# Shaping a nanobody against a Fructobacillus enzyme

The surface this nanobody covers is mostly helical, running from a glutamate-rich helix, past a short strand and neighbouring loops, to a patch built around an asparagine and a tyrosine. It belongs to a putative metal-sulfur cluster biosynthetic enzyme from Fructobacillus.

Target sequence: MTISNEKKEEIMATLATVIDPDFRIDIVNLGFINSVDLDDQGQVVIDMTLTVIGCPIMGQLEEMVEDALKIVEGVHSVQITYTWDPAWSIERMTPYAKAFLGLS

Starting nanobody: DVQLVESGGGLVQAGGSLRLSCAASGFISSRAVSYWGRQAPGKGREWVSGILVSNGRTYYASSVKGRFTISRDNAKNTLYLQMNNLKPEDTALYYCATSTPSGPDYLAVETYWGQGTQVTVSS

Modelled complex:
Amino acid sequence: MTISNEKKEEIMATLATVIDPDFRIDIVNLGFINSVDLDDQGQVVIDMTLTVIGCPIMGQLEEMVEDALKIVEGVHSVQITYTWDPAWSIERMTPYAKAFLGLS
Amino acid sequence: DVQLVESGGGLVQAGGSLRLSCAASGFISSRAVSYWGRQAPGKGREWVSGILVSNGRTYYASSVKGRFTISRDNAKNTLYLQMNNLKPEDTALYYCATSTPSGPDYLAVETYWGQGTQVTVSS
Repeated sequence: MTISNEKKEEIMATLATVIDPDFRIDIVNLGFINSVDLDDQGQVVIDMTLTVIGCPIMGQLEEMVEDALKIVEGVHSVQITYTWDPAWSIERMTPYAKAFLGLS
Repeated sequence: DVQLVESGGGLVQAGGSLRLSCAASGFISSRAVSYWGRQAPGKGREWVSGILVSNGRTYYASSVKGRFTISRDNAKNTLYLQMNNLKPEDTALYYCATSTPSGPDYLAVETYWGQGTQVTVSS
């Protein structure tokens, strides 16, 4: 099933409220999100790339994403997958995120 | 392009209240998230509170929950932060920002932010 652009936008805006506990900025501006899919059973699949493989806060971050998305209409479950090719790089960050962290 | 201008900052005694405003010029998507951040002198930036434009759902950092209230007037294109029971540790430059999904497949975001308004809480 193909999710509408409007639902995808809502999910992305909701993910922008999920704050990475180390960087203290949202995971969307950090460039962590690769793709978002919603199936006809209400499962959202989020593919992510974090800054390092085996990040110690992955479990905490997954819980935060699940909690944020479960209250979105039409979402009944959340699955998170990880892709590391291409690896995360500073170019994934928005100009806002770079300014927030004193980079750029 | 969107320009954001904050106002309403000032000097207030501990226990007092202030209401911040963030006026936006330009289009804000109904799918955006708008939020307040702050930066205390000599410290890193901190996310404070956010609101989803589409449905008005609100989010708060634990340090301000129960004391601050975010709201948005869609007709005026203006974001607000009502700050009650202010403490000296709330002293900071407060800025608003808005993130809107953009790019191919709406998987990127474009974020605009303002220059900020100073809030100083005296003991």

Numbering is sequential along each chain and follows no antibody scheme. Each round mutates the parent, the best design so far. All structures and binding changes here are computed predictions, unconfirmed by measurement.

## CDR3 and CDR1 across the target face

Q: Would mutating binder aspartate 105 to tyrosine hurt how the nanobody sticks to the target?

A: Yes, it is predicted to hurt badly. Asp105, in CDR3, only grazes target Lys8, yet the tyrosine variant cannot be placed reliably on the target. Losing a negative charge near the lysine may matter, as may the added bulk. The parent stays.

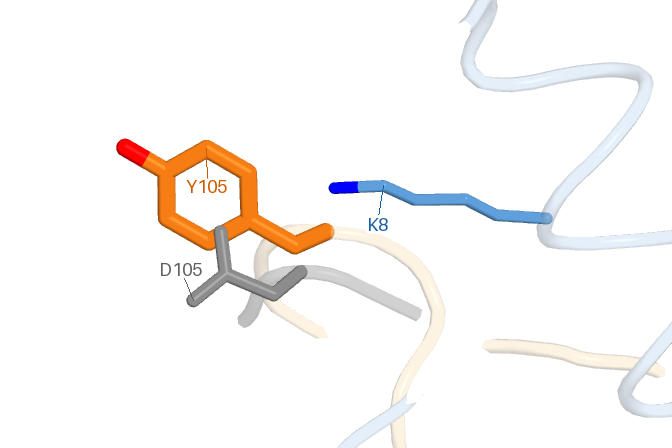
Aspartate 105 to tyrosine near target Lys8, with the old side chain gray, the new one orange and target residues blue. Throughout, dashed lines are the polar contacts of just the one model drawn; some don't hold up in repeat predictions, and the text doesn't count them.

Q: Is the nanobody predicted to bind better with its threonine 111 changed to asparagine?

A: No, about the same. Either residue at this CDR3 position hydrogen bonds to target Asn29 and rests against target Tyr96, suggesting that another compact polar group can serve. Among other shifts, binder Tyr35 and Ser99 lose their bonds to Asn29, Tyr35 bonds to Tyr96 instead, and binder Val33 settles against target Ala13 and Thr17. Threonine is retained.

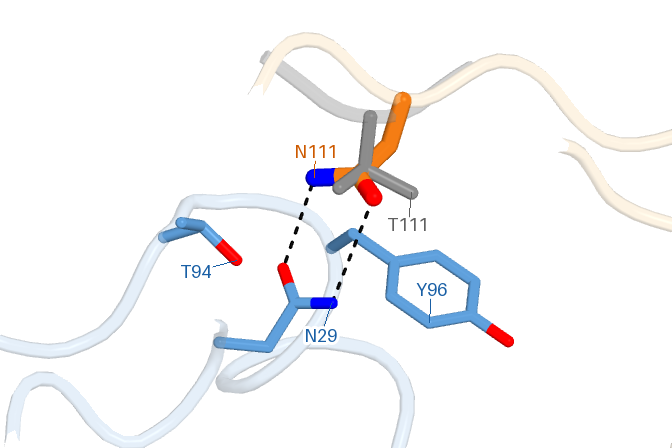
Threonine 111 to asparagine, with target Asn29, Thr94 and Tyr96.

Q: How would you describe the impact on binding of changing binder tyrosine 35 to threonine and tyrosine 106 to aspartate?

A: Strongly negative, by prediction. In the parent, Tyr35 of CDR1 bonds to target Asn29 and leans on Tyr96, while Tyr106 of CDR3 lies against target Asn5 and Glu9. The variant has no dependable bound arrangement. Aspartate might be repelled by Glu9, but this round cannot separate the mutations, and both are dropped.

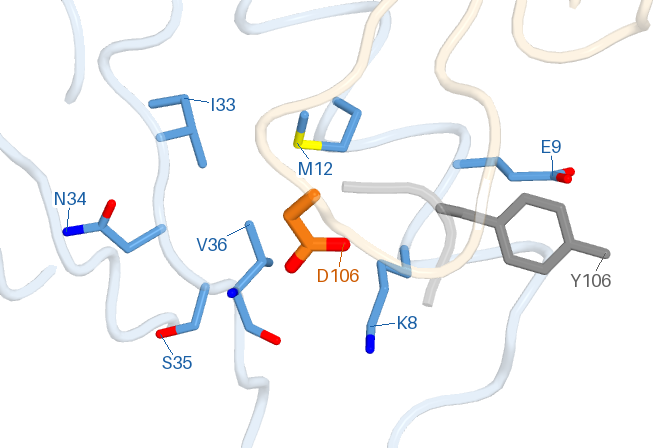
Tyrosine 106 to aspartate, laid onto the parent's pose, with target residues including Lys8, Glu9 and Val36.

Q: Would changing binder leucine 107 to phenylalanine weaken binding?

A: Yes, a large loss is predicted. Leu107, in CDR3, sits against the target strand at Ser35 and Val36, and with phenylalanine no convincing complex emerges. The site may fit a branched aliphatic side chain better than a broad, rigid ring. Leucine stays.

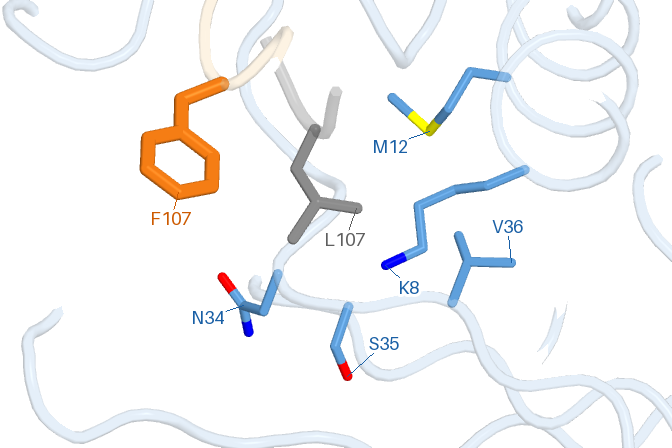
Leucine 107 to phenylalanine, overlaid on the parent's pose near target Met12, Asn34, Ser35 and Val36.

Q: Does modelled binding improve on changing binder valine 33 to methionine?

A: No, it is predicted to be far worse. Val33, in CDR1, lightly brushes target Ala13, Ala16 and Thr17. The methionine variant's placement is uncertain, perhaps because the gap beside this helix is too shallow for a longer side chain. The mutation is discarded.

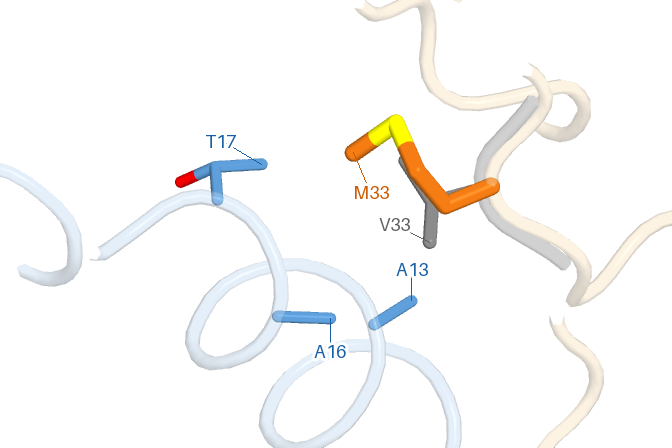
Valine 33 to methionine, with target Ala13, Ala16 and Thr17.

Q: What impact would changing binder alanine 97 to proline and threonine 111 to leucine have?

A: A very negative one is expected. Both original CDR3 residues touch target Tyr96, and Thr111 also bonds to target Asn29, whereas the variant finds no reliable seat. Leucine's side chain cannot make that bond and proline may distort the backbone, so either could be responsible. Neither is kept.

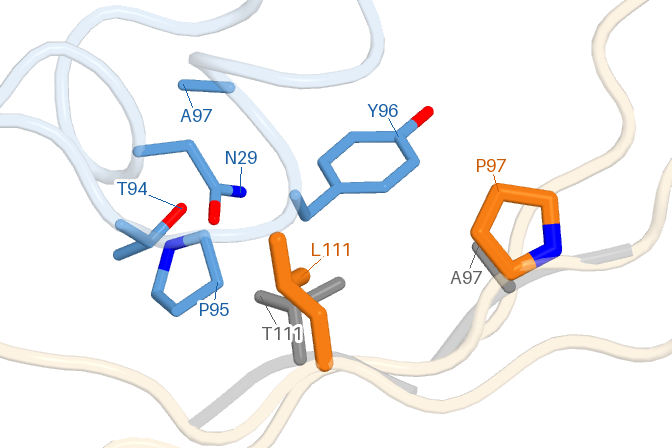
Alanine 97 to proline and threonine 111 to leucine, laid onto the parent's pose near target Asn29, Pro95 and Tyr96.

## In and around the Asn29 patch

Q: Would mutating binder serine 34 to threonine hurt the nanobody's hold?

A: No, it is actually predicted to help. Neither residue at this CDR1 position keeps contact with the target, but binder Tyr95 in the framework gains a hydrogen bond to target Tyr96. The benefit looks indirect: branched threonine may steady the local backbone. Thr34 joins the parent.

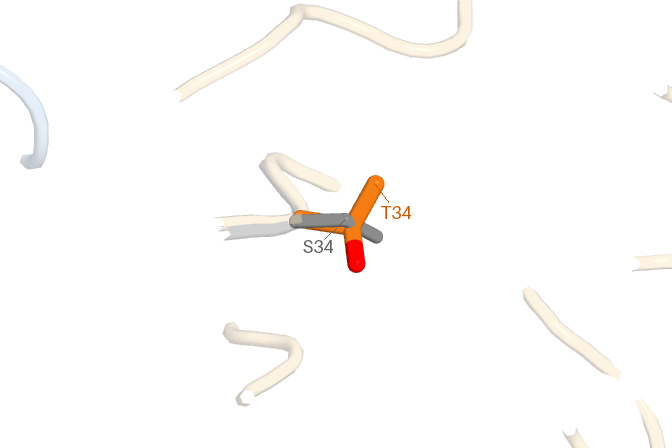
Serine 34 to threonine, with no target residue close enough to draw.

Q: Is binding expected to be better with binder threonine 100 changed to serine?

A: No, it is computed to be about the same. This CDR3 position makes no lasting target contact with either side chain, so removing a methyl group plausibly costs the interface little. The parent keeps Thr100.

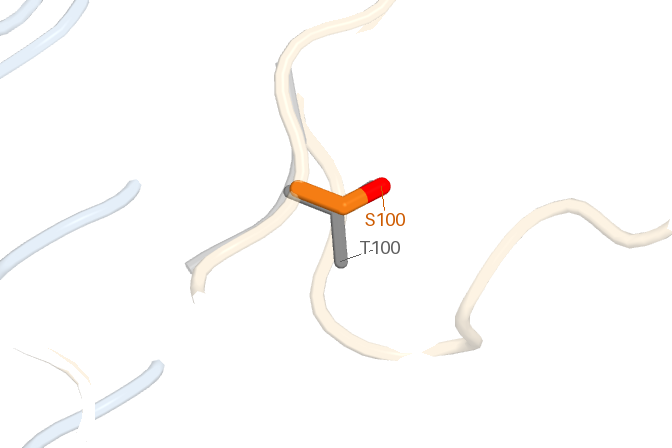
Threonine 100 to serine, with no target residue near enough to show.

Q: How would you describe the effect of changing binder threonine 111 to serine?

A: Sharply negative, according to the prediction. Thr111 bonds to target Asn29 and presses on Tyr96, while the serine variant gives no trustworthy complex. Serine keeps the hydroxyl, so polarity alone seems insufficient. Since asparagine is tolerated, the position probably needs both a polar group and enough bulk to meet the ring. Threonine remains.

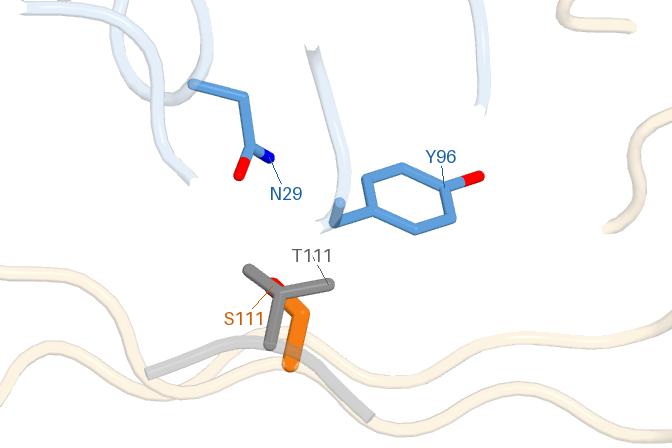
Threonine 111 to serine, with target Asn29 and Tyr96.

## The acidic helix and the adjoining surface

Q: Would changing binder arginine 31 to lysine and serine 99 to threonine hurt binding?

A: No, the pair is predicted to help. Lys31, in CDR1, lies against target Glu6 and Glu9 as arginine does, but lacks the parent's salt bridge to Glu9. Thr99, in CDR3, preserves serine's hydrogen bond to target Asn29. These contacts do not explain the gain, and neither mutation can be credited alone. Both carry forward.

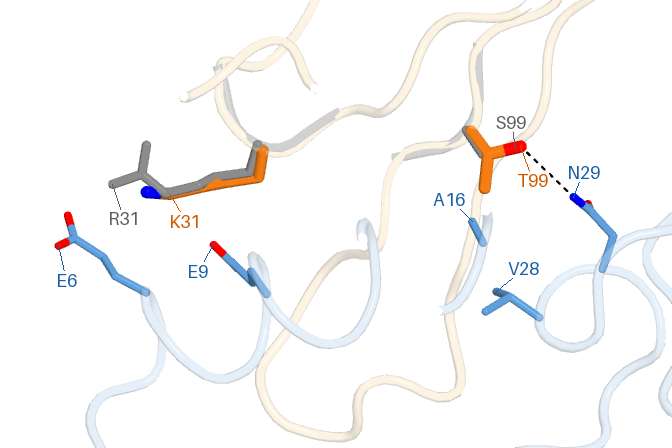
Arginine 31 to lysine and serine 99 to threonine, with target Glu6, Glu9, Ala16, Val28 and Asn29.

Q: Is the nanobody predicted to bind better with its proline 101 changed to lysine?

A: Yes, better. In this parent, Pro101 of CDR3 rests on target Met12 and Ala13. Lys101 instead lies along target Glu9 and forms a salt bridge with it, a likely source of the gain on this acidic helix. Elsewhere, binder Arg45 gains a bond to the backbone of target Ala99, and binder Tyr106 leaves Glu9. Lys101 is adopted.

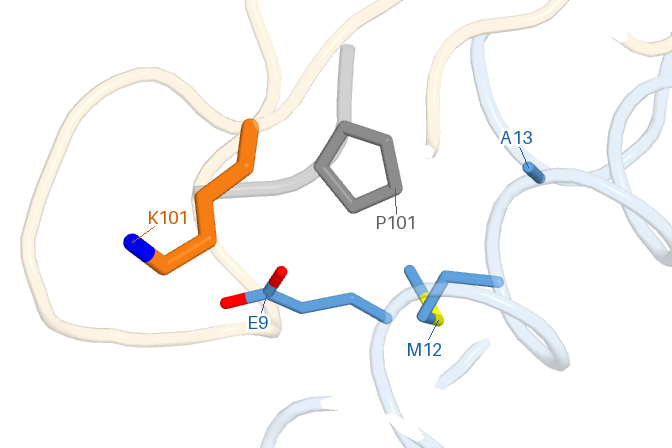
Proline 101 to lysine, with target Glu9, Met12 and Ala13.

Q: What is the likely impact of changing binder threonine 111 to methionine?

A: Heavily negative in the prediction. Threonine engages target Asn29 and Tyr96, but with methionine the nanobody has no well-defined position. A long, nonpolar side chain probably forfeits the hydrogen bond and crowds the site, consistent with a preference for compact polar residues. The parent is unchanged.

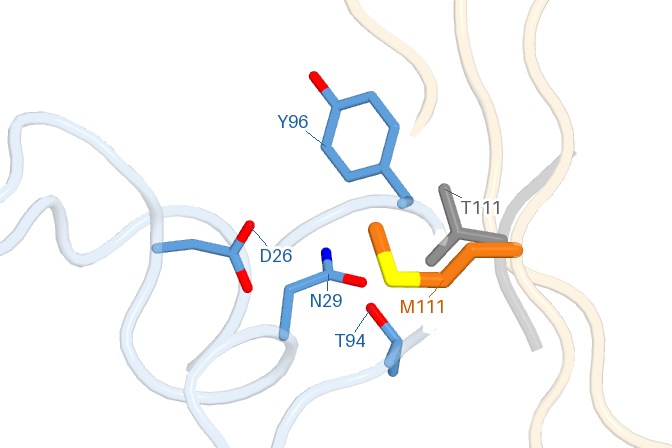
Threonine 111 to methionine, overlaid on the parent's pose with target Asp26, Asn29, Thr94 and Tyr96.

## The CDR3 tip, the target strand and CDR1

Q: Would mutating binder leucine 107 to glycine loosen the nanobody's grip?

A: Yes, it is predicted to loosen it greatly. Leu107 now nestles against target Met12, Asn34 and Ser35, whereas glycine only skims Met12, Ile33 and Asn34. Binder Tyr106 also loses its bond to the backbone of target Val36, though binder Asn55 gains one to target Glu10. With phenylalanine also disfavored, leucine's size and shape seem to matter, and it stays.

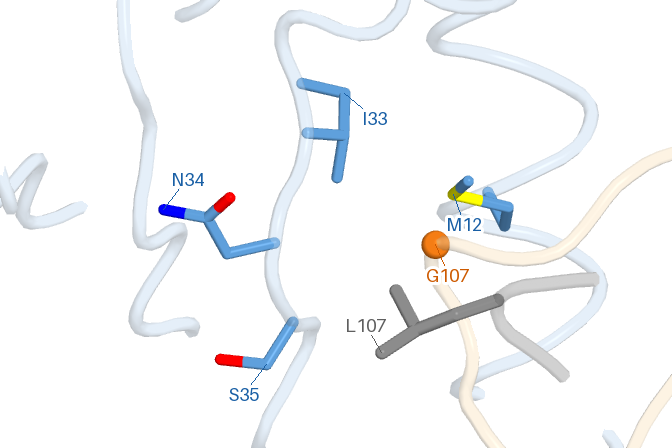
Leucine 107 to glycine, with target Met12, Ile33, Asn34 and Ser35.

Q: Does computed binding improve with binder proline 104 changed to serine?

A: Yes, an improvement is predicted. Pro104, in CDR3, has no persistent target contact, and serine comes just within reach of target Asn5 and Glu9. Such faint contact explains little, although releasing proline's backbone constraint may let the loop settle more comfortably. Ser104 enters the parent.

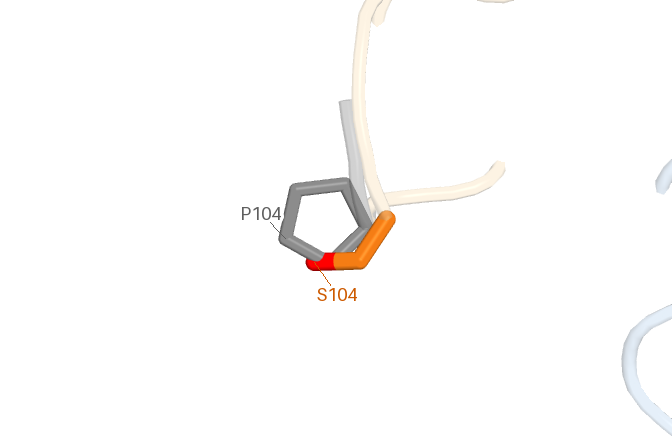
Proline 104 to serine, with no target residue within drawing range.

Q: How would you describe the impact of changing binder tyrosine 106 to isoleucine?

A: Negative, by prediction. In this parent, Tyr106 lies against target Lys8 and Val36 and hydrogen bonds to the Val36 backbone. Isoleucine keeps only the Lys8 contact, and binder Leu52 also parts from target Thr17. Tyrosine's reach and hydrogen bonding appear to suit the strand, and it is retained.

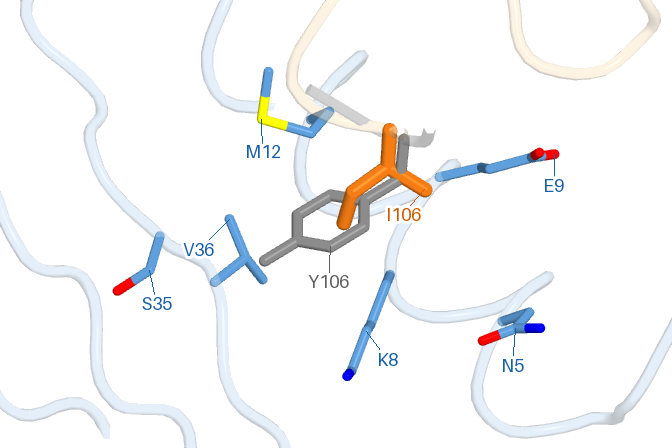
Tyrosine 106 to isoleucine, with target residues including Lys8, Ser35 and Val36.

Q: Would changing binder tyrosine 35 to asparagine and serine 104 to threonine hurt binding?

A: No, no real effect is predicted. Asn35 gives up tyrosine's bond to target Asn29 and its contact with Tyr96. Thr104 forms a backbone hydrogen bond with target Asn5, which serine only approaches, and binder Val33 gains contact with target Ala16. Gains may offset losses, or Tyr35 may contribute less than its contacts suggest. Neither mutation is kept.

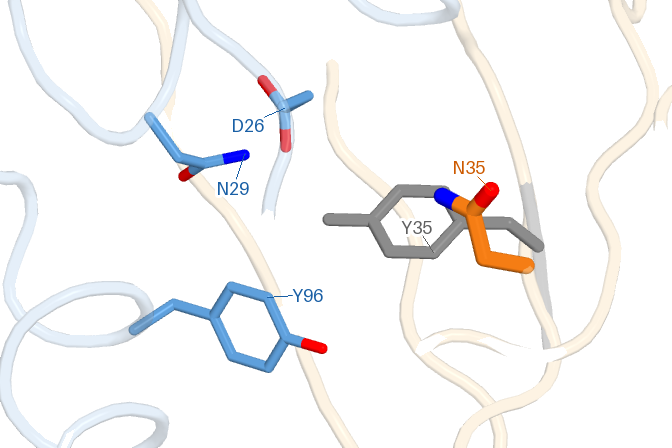
Tyrosine 35 to asparagine, with target Asp26, Asn29 and Tyr96.

## The whole interface

The best design combines arginine 31 to lysine, serine 34 to threonine, serine 99 to threonine, proline 101 to lysine and proline 104 to serine. It is predicted to bind far better than the starting nanobody, and its interface is modelled with confidence.

Final sequence: DVQLVESGGGLVQAGGSLRLSCAASGFISSKAVTYWGRQAPGKGREWVSGILVSNGRTYYASSVKGRFTISRDNAKNTLYLQMNNLKPEDTALYYCATTTKSGSDYLAVETYWGQGTQVTVSS

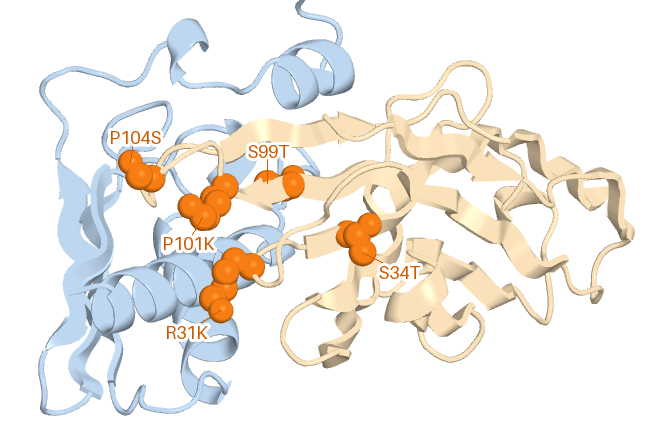
The final complex, with the target pale blue, the binder pale orange and side chains that differ from the start as orange spheres.

At target Asn29 and Tyr96, the predictions favor hydrogen bonding combined with a close fit. Binder Thr111 supplies both, and asparagine there does about as well. Binder Tyr35, Tyr95, Ala97, Thr99 and Trp113 complete this patch, though Tyr35 can be lost with little predicted change when Thr104 comes with it.

Along the target strand, they favor a medium-sized aliphatic residue at binder position 107 and a tyrosine at 106 that reaches the backbone of target Val36. On the acidic helix, they favor a positive side chain at binder position 101, paired with target Glu9. Binder Lys31 and Thr99 are supported only as a pair, while Thr34 and Ser104 suggest that residues with little or no target contact can also help. Binder Arg45, Trp47, Leu52, Arg57, Tyr59 and Val109 extend the interface, but their preferences are untested.

The predictions argue against serine or methionine at binder position 111, glycine or phenylalanine at 107, and isoleucine at 106. They also warn against treating a light contact as spare room, since both methionine at 33 and tyrosine at 105 bring large predicted losses.